Student: The target is the mRNA interferase MazF from Actinomycetota: MTIVRPWQVWWADLDPTEGREQAGRRPVLVVSSAFHLRLTGEALVSVLPVTTRERPGWLHRIPVQPANRPTGFVITEQVRTIARSRLQGQRPAWVLADDEVSAVRTVLRQMIDV

The starting nanobody, numbered sequentially like the target, is: EVQLLESGGGEVQPGGSLRLSCAASGFTLDEYPIHWYRQAPGKQREWVSTIRLTGGANYAESVKGRFTISRDNAKNTLYLQMSSLRAEDTAVYYCARNLDDSPEKFVWGQGTLVTVKP

Computed backbone of the complex, before any changes:
């Protein structure tokens, strides 16, 4: 009965990586659609890493504000599809607010040619 | 070497005010977001506030409207102005910088104790 849903943030282990990819244990934002999750039986999850590193002027890095943690920044240019087993814990760490979802959607369409 | 040194803690009555300072060395404050955390006896360390590179500030809900984070880049010093203090604000206060991009690893100061007397 563990359920992964779009726009949930989970802790995940992203190692190993290459180049400028975000690595290590960090929050990741689920951007799989409900259709993708059903199609894959939730075995694969498409995610965006969340960093604490601020890059002023980088408008494609979307701030997200959980209630009791510092601001994170969604790295919209680094979409990855990972095994569900890389998501840690039994439940998400938090869920994006509606305005944060809208901001991520807008920018992600610019990163993925759809 | 990156170091953070807090000061300004002490005892205060409920409703009182206190200003904490955090002197930074080994980096400049405008290179990283800098945070205040606190740890009350028997509790986990919790986030209080962050000042971002752009100067924008974010606060935990429990301190919004009562605490103000700021920095003085010329003195390389971070401040936390605390007002309307309550008993639940009693804690050791730490300033912190993230280590690299890790959300779980920080460079910490030694802490400064704030006691709000009942």

Tutor: All structures and outcomes here are computed predictions, untested by experiment.

Student: The first mutant combines p.Arg52Asn and p.Leu53Gly in CDR2. Arg52 grazes the target's Glu54, Pro63, Thr71 and Phe73; Leu53 rests on its Glu54 and Pro56, with a backbone hydrogen bond to Glu54. What happens?

Tutor: Predicted affinity falls sharply. No reliable bound arrangement emerges, so there are no new contacts to read. Lost leucine packing and glycine's flexibility might contribute, but neither mutation is isolated.

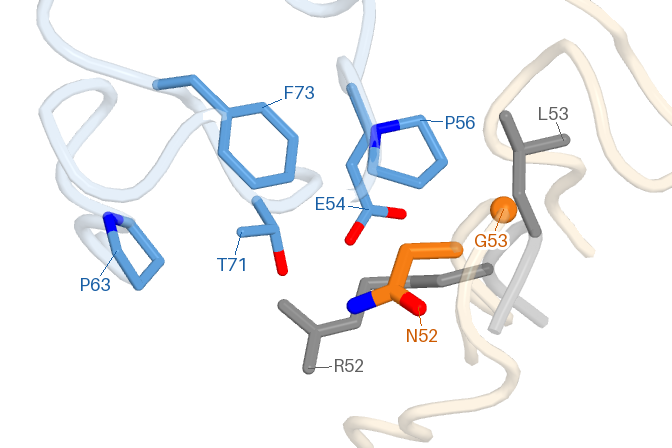
Mutations p.Arg52Asn and p.Leu53Gly, old side chains gray and new orange, with target Glu54, Pro56, Thr71 and Phe73 in blue. The close-ups each come from a single predicted structure, whose polar contacts are dashed; the description keeps to bonds found in a majority of the models.

Student: What about p.Asp30Ser with p.Pro103Phe? Asp30 in CDR1 has no lasting contact, while Pro103 in CDR3 touches target Trp11, Arg26 and Pro27.

Tutor: The pair is predicted to improve binding greatly and becomes the working design. Ser30 stays free, whereas Phe103 covers target Trp11, Pro27, Val50, Thr51, Thr52 and Gly72. The broad ring on this partly nonpolar patch is the likelier cause.

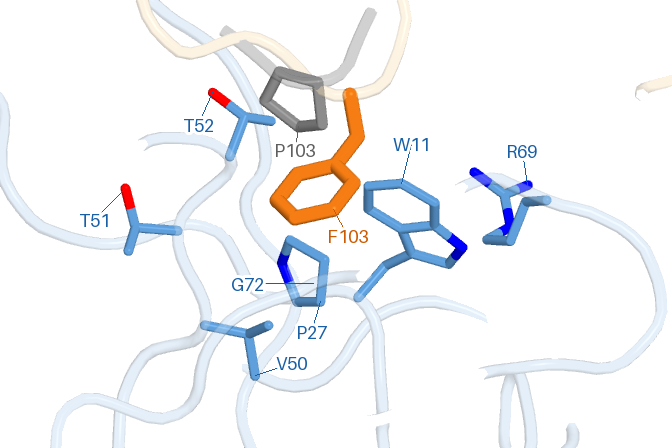
Mutation p.Pro103Phe among target Trp11, Pro27, Val50 and Gly72.

Student: Next come p.Leu53Ile, against target Glu54 and Pro56, and p.Lys105Pro in CDR3, where lysine brushes target Gln22.

Tutor: Together they are predicted to be deleterious. Ile53 keeps leucine's contacts, Pro105 makes no steady ones, and binder Asp101 rearranges its hydrogen bonds. Proline may constrain CDR3 unfavorably.

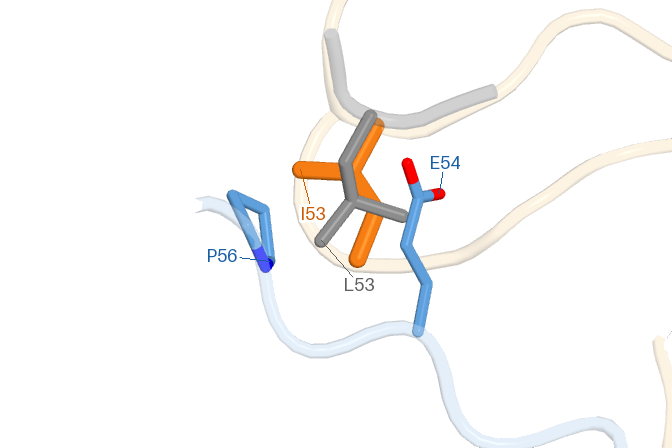
Mutation p.Leu53Ile beside target Glu54 and Pro56.

Student: And p.Leu53Asn alone, against those same target residues?

Tutor: It is expected to reduce affinity. Asn53 hydrogen-bonds to the backbone of target Glu54 but loses the packing there and on Pro56, which a short polar side chain apparently cannot replace.

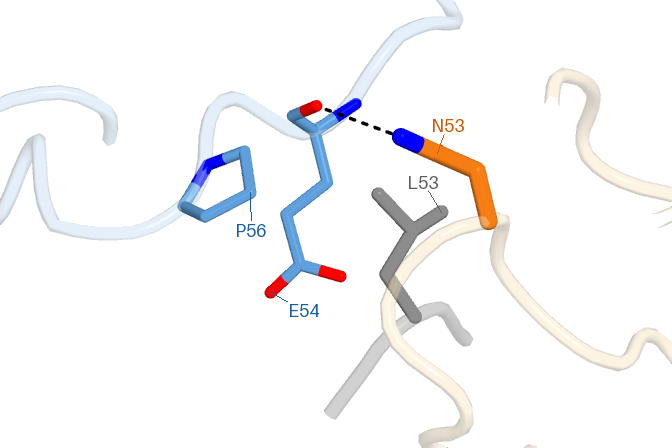
Mutation p.Leu53Asn beside target Glu54 and Pro56.

Student: Suppose p.Leu53Ile, again by target Glu54 and Pro56, accompanies p.Phe103Trp on the target's Trp11 patch?

Tutor: Predicted affinity rises, and both enter the working design. Ile53 preserves the old contacts. Trp103 keeps phenylalanine's, reaches target Trp94 and hydrogen-bonds to the backbone of target Val50. Its larger ring and NH donor probably help, although the mutations arrive together.

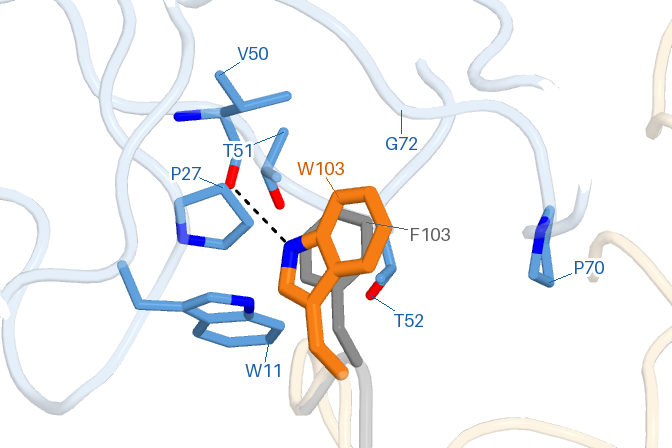
Mutation p.Phe103Trp among target Trp11, Pro27 and Val50.

Student: Asp100 in CDR3 only skims target Thr52 and Arg53. What does p.Asp100Trp do?

Tutor: It is predicted to be neutral, so the working design stays. Trp100 merely brushes target Thr52, suggesting the extra bulk finds nothing to fill.

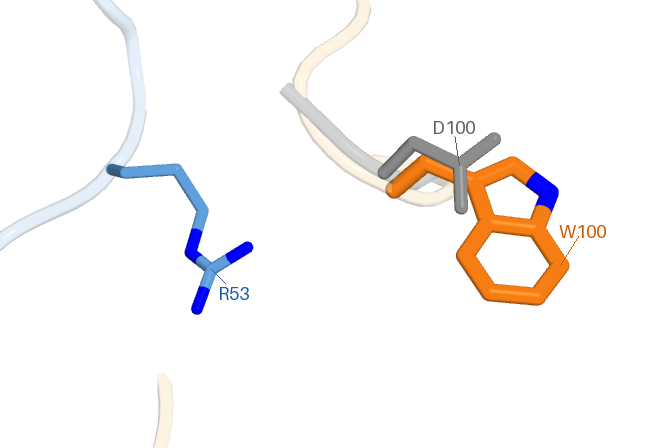
Mutation p.Asp100Trp near target Arg53.

Student: Asn58 in CDR2 touches target Gln65 and hydrogen-bonds to target Thr71. How does p.Asn58Phe fare?

Tutor: Predicted affinity hardly moves, and asparagine remains. Phe58 still meets Gln65 but cannot make the hydrogen bond; ring packing may offset that loss.

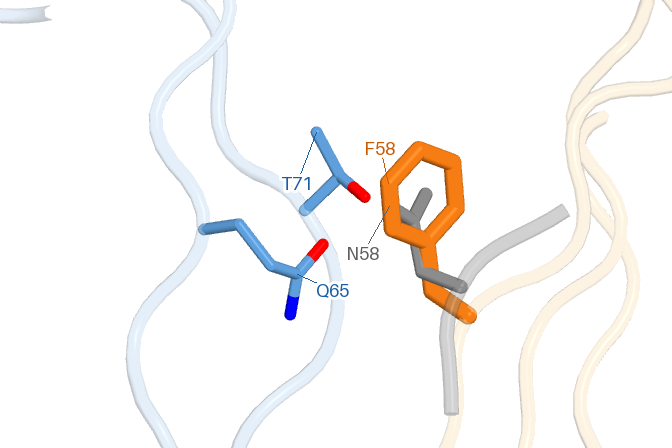
Mutation p.Asn58Phe with target Gln65 and Thr71.

Student: Take p.Ile53Arg with p.Trp103Phe. Isoleucine lies on target Glu54 and Pro56, and tryptophan spans the target's Trp11 patch.

Tutor: This mutant is predicted to destabilize the complex. Arg53 keeps the packing and adds a hydrogen bond to Glu54's backbone, while Phe103 loses target Trp94 and the bond to target Val50. Those losses seem the likelier explanation.

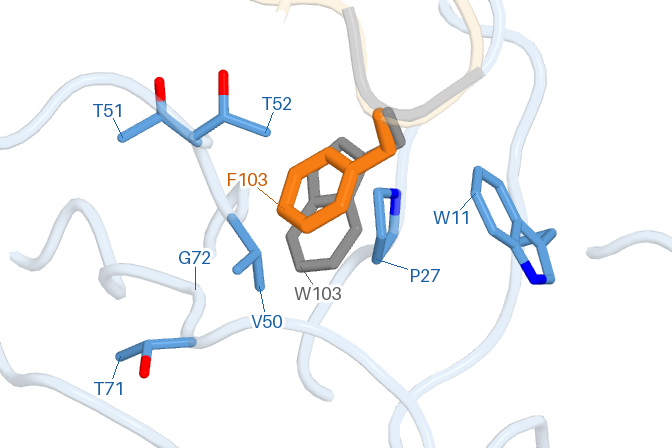
Mutation p.Trp103Phe among target Trp11, Pro27 and Val50.

Student: What of p.Asn98Leu in CDR3, where asparagine leans on target Thr52?

Tutor: It is predicted to impair binding. Leu98 still touches Thr52, but binder Trp103 loses its bond to target Val50 and its packing on target Thr51. Asparagine may help position the loop.

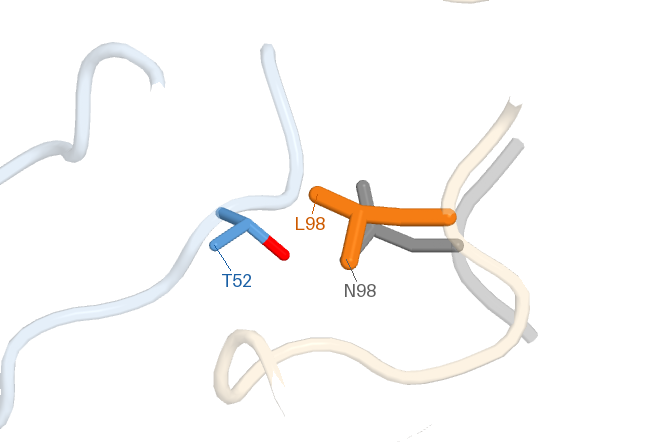
Mutation p.Asn98Leu beside target Thr52.

Student: Now p.Thr50Met with p.Trp103Leu. Thr50 in CDR2 scarcely reaches target Pro70; Trp103 covers the target's Trp11 patch.

Tutor: Predicted affinity falls steeply. Met50 gains packing on target Pro70 and Thr71, but Leu103 retains only target Trp11, Pro27 and Thr52. Reduced coverage plausibly hurts, though methionine could share the blame.

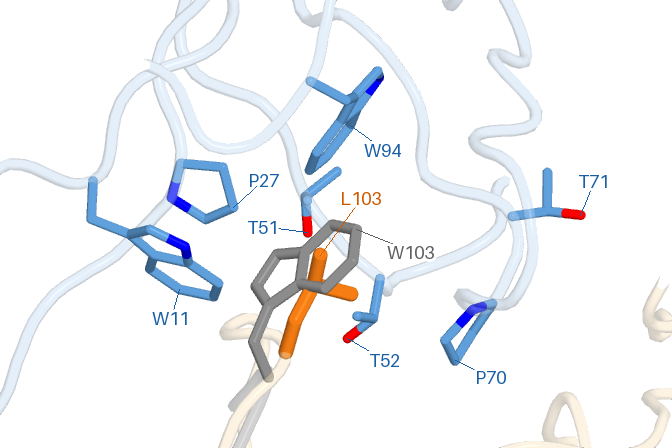
Mutation p.Trp103Leu among target Trp11, Pro27, Thr52 and Trp94.

Student: Does p.Asp100Gly matter, given aspartate's light touch on target Thr52 and Arg53?

Tutor: Binding is predicted to be essentially unchanged, and the mutation is not kept. Gly100 just grazes Thr52. With both glycine and tryptophan tolerated, this side chain seems to contribute little.

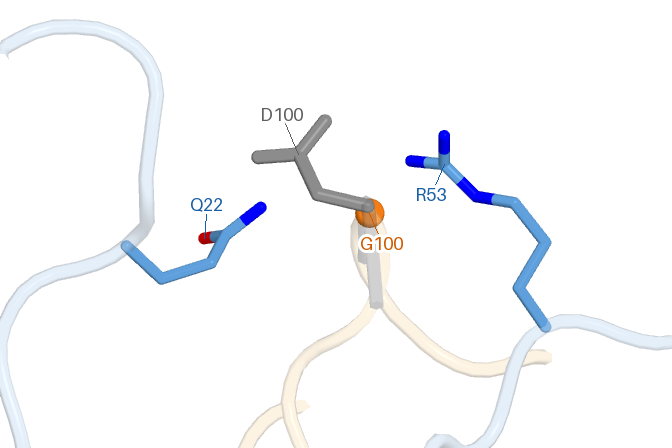
Mutation p.Asp100Gly near target Gln22 and Arg53.

Student: How about p.Ile53Tyr, at target Glu54 and Pro56, with p.Trp103His on the target's Trp11 patch?

Tutor: The combination is predicted to be strongly deleterious. Tyr53 keeps the packing but loses its backbone bond to Glu54. His103 still bonds to target Val50 yet misses target Gly72 and Trp94, so that hydrogen bond alone appears insufficient. Either mutation could be responsible.

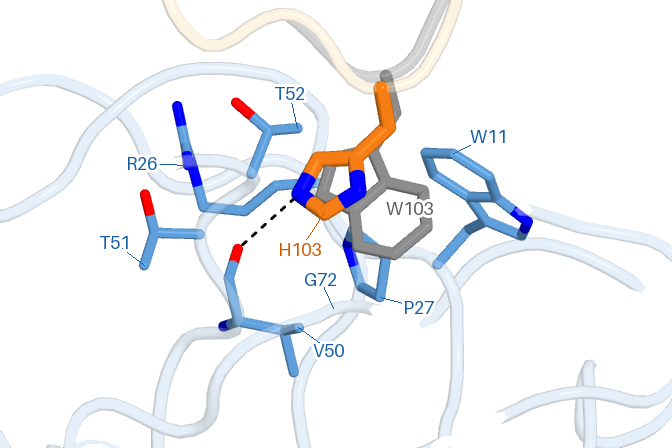
Mutation p.Trp103His among target Trp11, Pro27, Val50 and Gly72.

Student: Consider p.Arg52Asn with p.Ser102Gln. Arg52 now lies against target Glu54 and Thr71, and Ser102 in CDR3 skims target Thr52.

Tutor: They are expected to reduce affinity. Gln102 remains peripheral, while Asn52 keeps Glu54 but loses Thr71, perhaps because it is too short to span both.

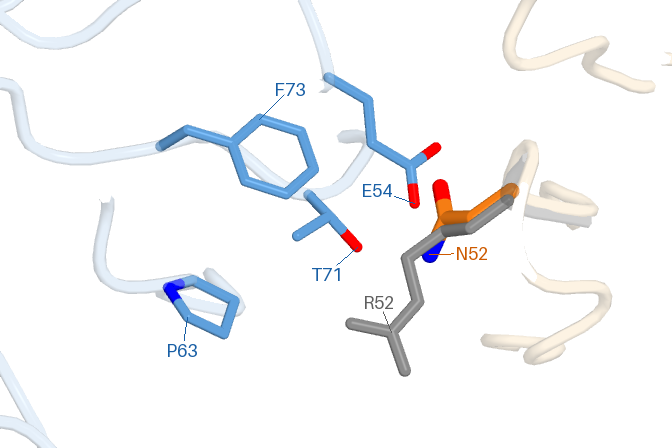
Mutation p.Arg52Asn with target Glu54, Pro63, Thr71 and Phe73.

Student: Gly56 in CDR2 has no persistent target contact. What follows from p.Gly56Ile?

Tutor: It is predicted to stabilize the complex and joins the working design. Ile56 makes no steady contact either, so direct packing does not explain this. Binder Arg52 gains a salt bridge to target Glu54 while binder Thr54 loses its backbone bond there, possibly reflecting a reshaped, stiffer loop.

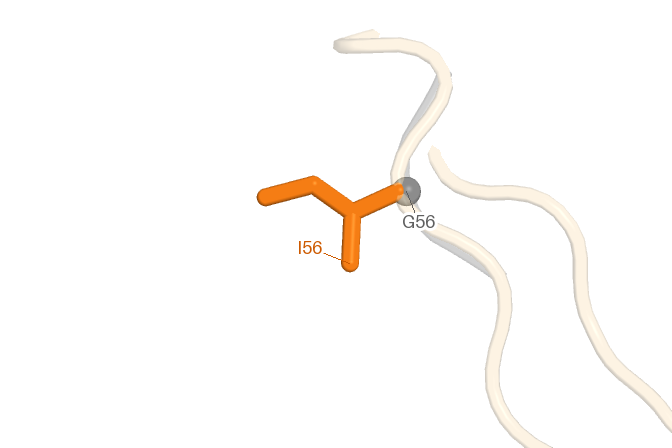
Mutation p.Gly56Ile, with no target residue close enough to draw.

Student: Then p.Asn98Glu with p.Trp103Met, replacing residues that rest on target Thr52 and the target's Trp11 patch?

Tutor: Binding is predicted to be severely impaired. Glu98 keeps Thr52, but Met103 reaches only target Trp11, Pro27 and Thr52, as leucine does. Lost ring coverage and a new charge in the loop may both count.

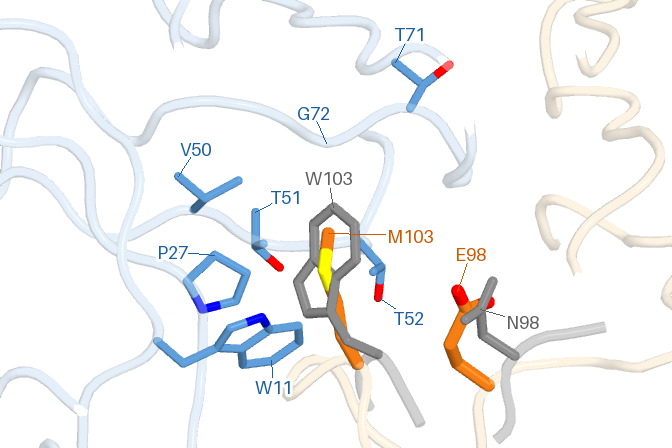
Mutations p.Trp103Met and p.Asn98Glu among target Trp11, Pro27 and Thr52.

Student: And p.Asp101Glu with p.Trp103Ala, on that same patch? Asp101 in CDR3 forms a salt bridge with target Arg26, touches target Arg53 and bonds through its backbone to target Thr52.

Tutor: This pair is predicted to be neutral and is not carried forward. Ala103 packs only against target Trp11 and Pro27, adding a backbone bond to target Arg69, while Glu101 moves the salt bridge to Arg53. These may compensate, but the contacts do not fully explain why losing tryptophan is tolerated here.

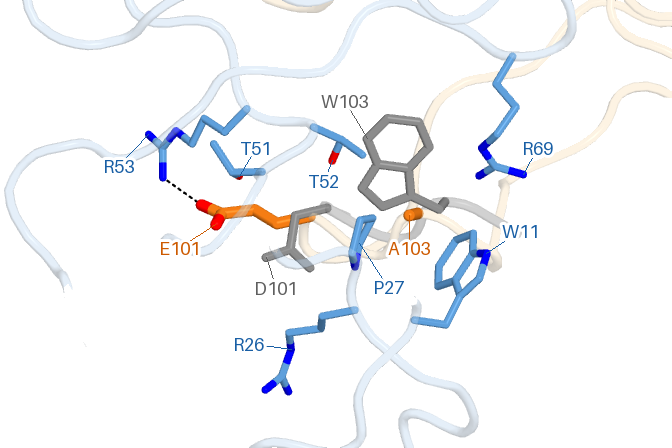
Mutations p.Trp103Ala and p.Asp101Glu with target Trp11, Arg26, Arg53 and Arg69.

Student: Glu104 in CDR3 lies against target Arg25 in a salt bridge. What does p.Glu104Tyr bring?

Tutor: Predicted affinity stays about level, and glutamate is retained. Tyr104 hardly touches Arg25, so the bridge seems dispensable, perhaps because water competes for both charges.

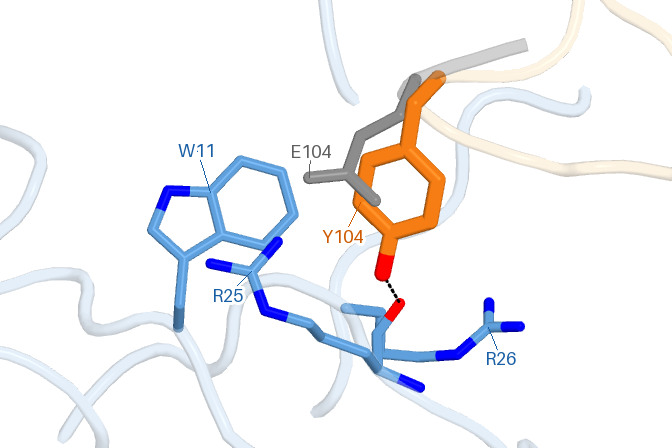
Mutation p.Glu104Tyr near target Trp11, Arg25 and Arg26.

Student: In CDR2, Thr54 sits on target Pro56. What about p.Thr54His?

Tutor: That is predicted to destabilize the complex. His54 leaves Pro56 and only brushes target Glu54. Compact threonine probably fits the proline ring better.

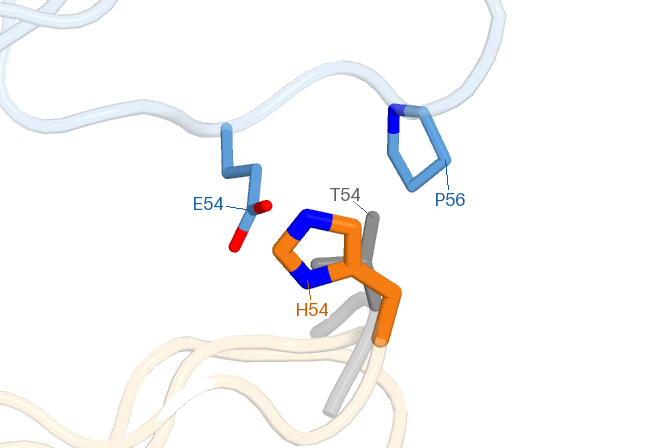
Mutation p.Thr54His beside target Glu54 and Pro56.

Student: What if p.Arg52Leu accompanies p.Ile53Arg? Arg52 touches target Glu54, Thr71 and Phe73, with a salt bridge to Glu54; Ile53 meets target Glu54 and Pro56.

Tutor: The predicted effect is neutral, leaving the working design unchanged. Leu52 keeps the packing without the bridge, and Arg53 keeps isoleucine's contacts while adding a bond to Glu54's backbone. Packing may matter more than charge here, or the mutations may offset each other.

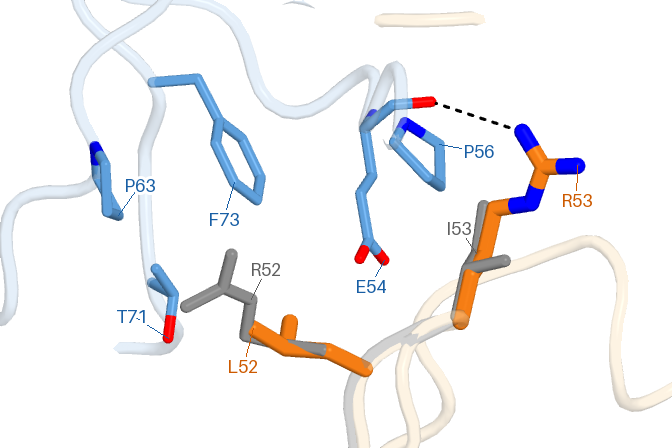
Mutations p.Arg52Leu and p.Ile53Arg with target Glu54, Pro56, Thr71 and Phe73.

Student: Which design is best overall?

Tutor: The one carrying p.Asp30Ser, p.Leu53Ile, p.Gly56Ile and p.Pro103Trp. It has a confidently modelled interface and is predicted to bind far better than the start: EVQLLESGGGEVQPGGSLRLSCAASGFTLSEYPIHWYRQAPGKQREWVSTIRITGIANYAESVKGRFTISRDNAKNTLYLQMSSLRAEDTAVYYCARNLDDSWEKFVWGQGTLVTVKP

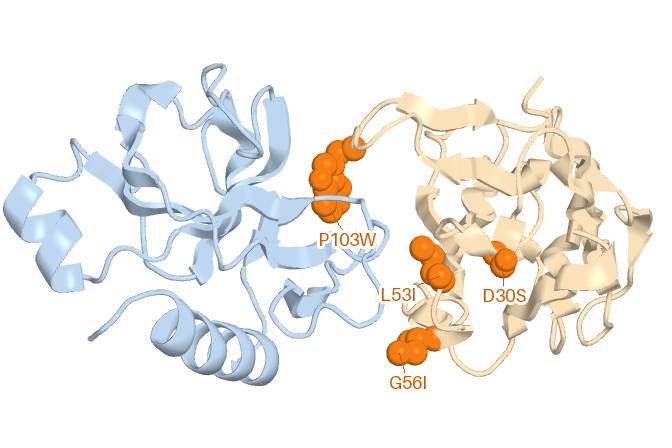
The final complex, target pale blue and binder pale orange, with side chains that differ from the start as orange spheres.

Student: So what does this target want from a binder?

Tutor: The predictions favor a large aromatic residue at binder position 103, preferably tryptophan, covering the target's Trp11 and Pro27 and bonding to its Val50 backbone. Nearby they favor Asn98 over leucine, with an acidic residue at 101 facing the target's arginines.

In CDR2 they favor a side chain at 52 long enough to reach target Thr71, one at 53 that packs against target Glu54 and Pro56, compact threonine at 54, and isoleucine over glycine at 56. Binder His35, Tyr37 and Trp47 surround target Pro70, though no mutant tests them. Binder positions 58, 100 and 104 tolerate the replacements tried, without predicted gain.

The predictions argue against asparagine at binder position 53 and histidine at 54. Less certainly, since the evidence comes from paired mutations, they disfavor asparagine at 52, glycine or tyrosine at 53, glutamate at 98, proline at 105, and smaller residues at 103, where only alanine alongside Glu101 holds level.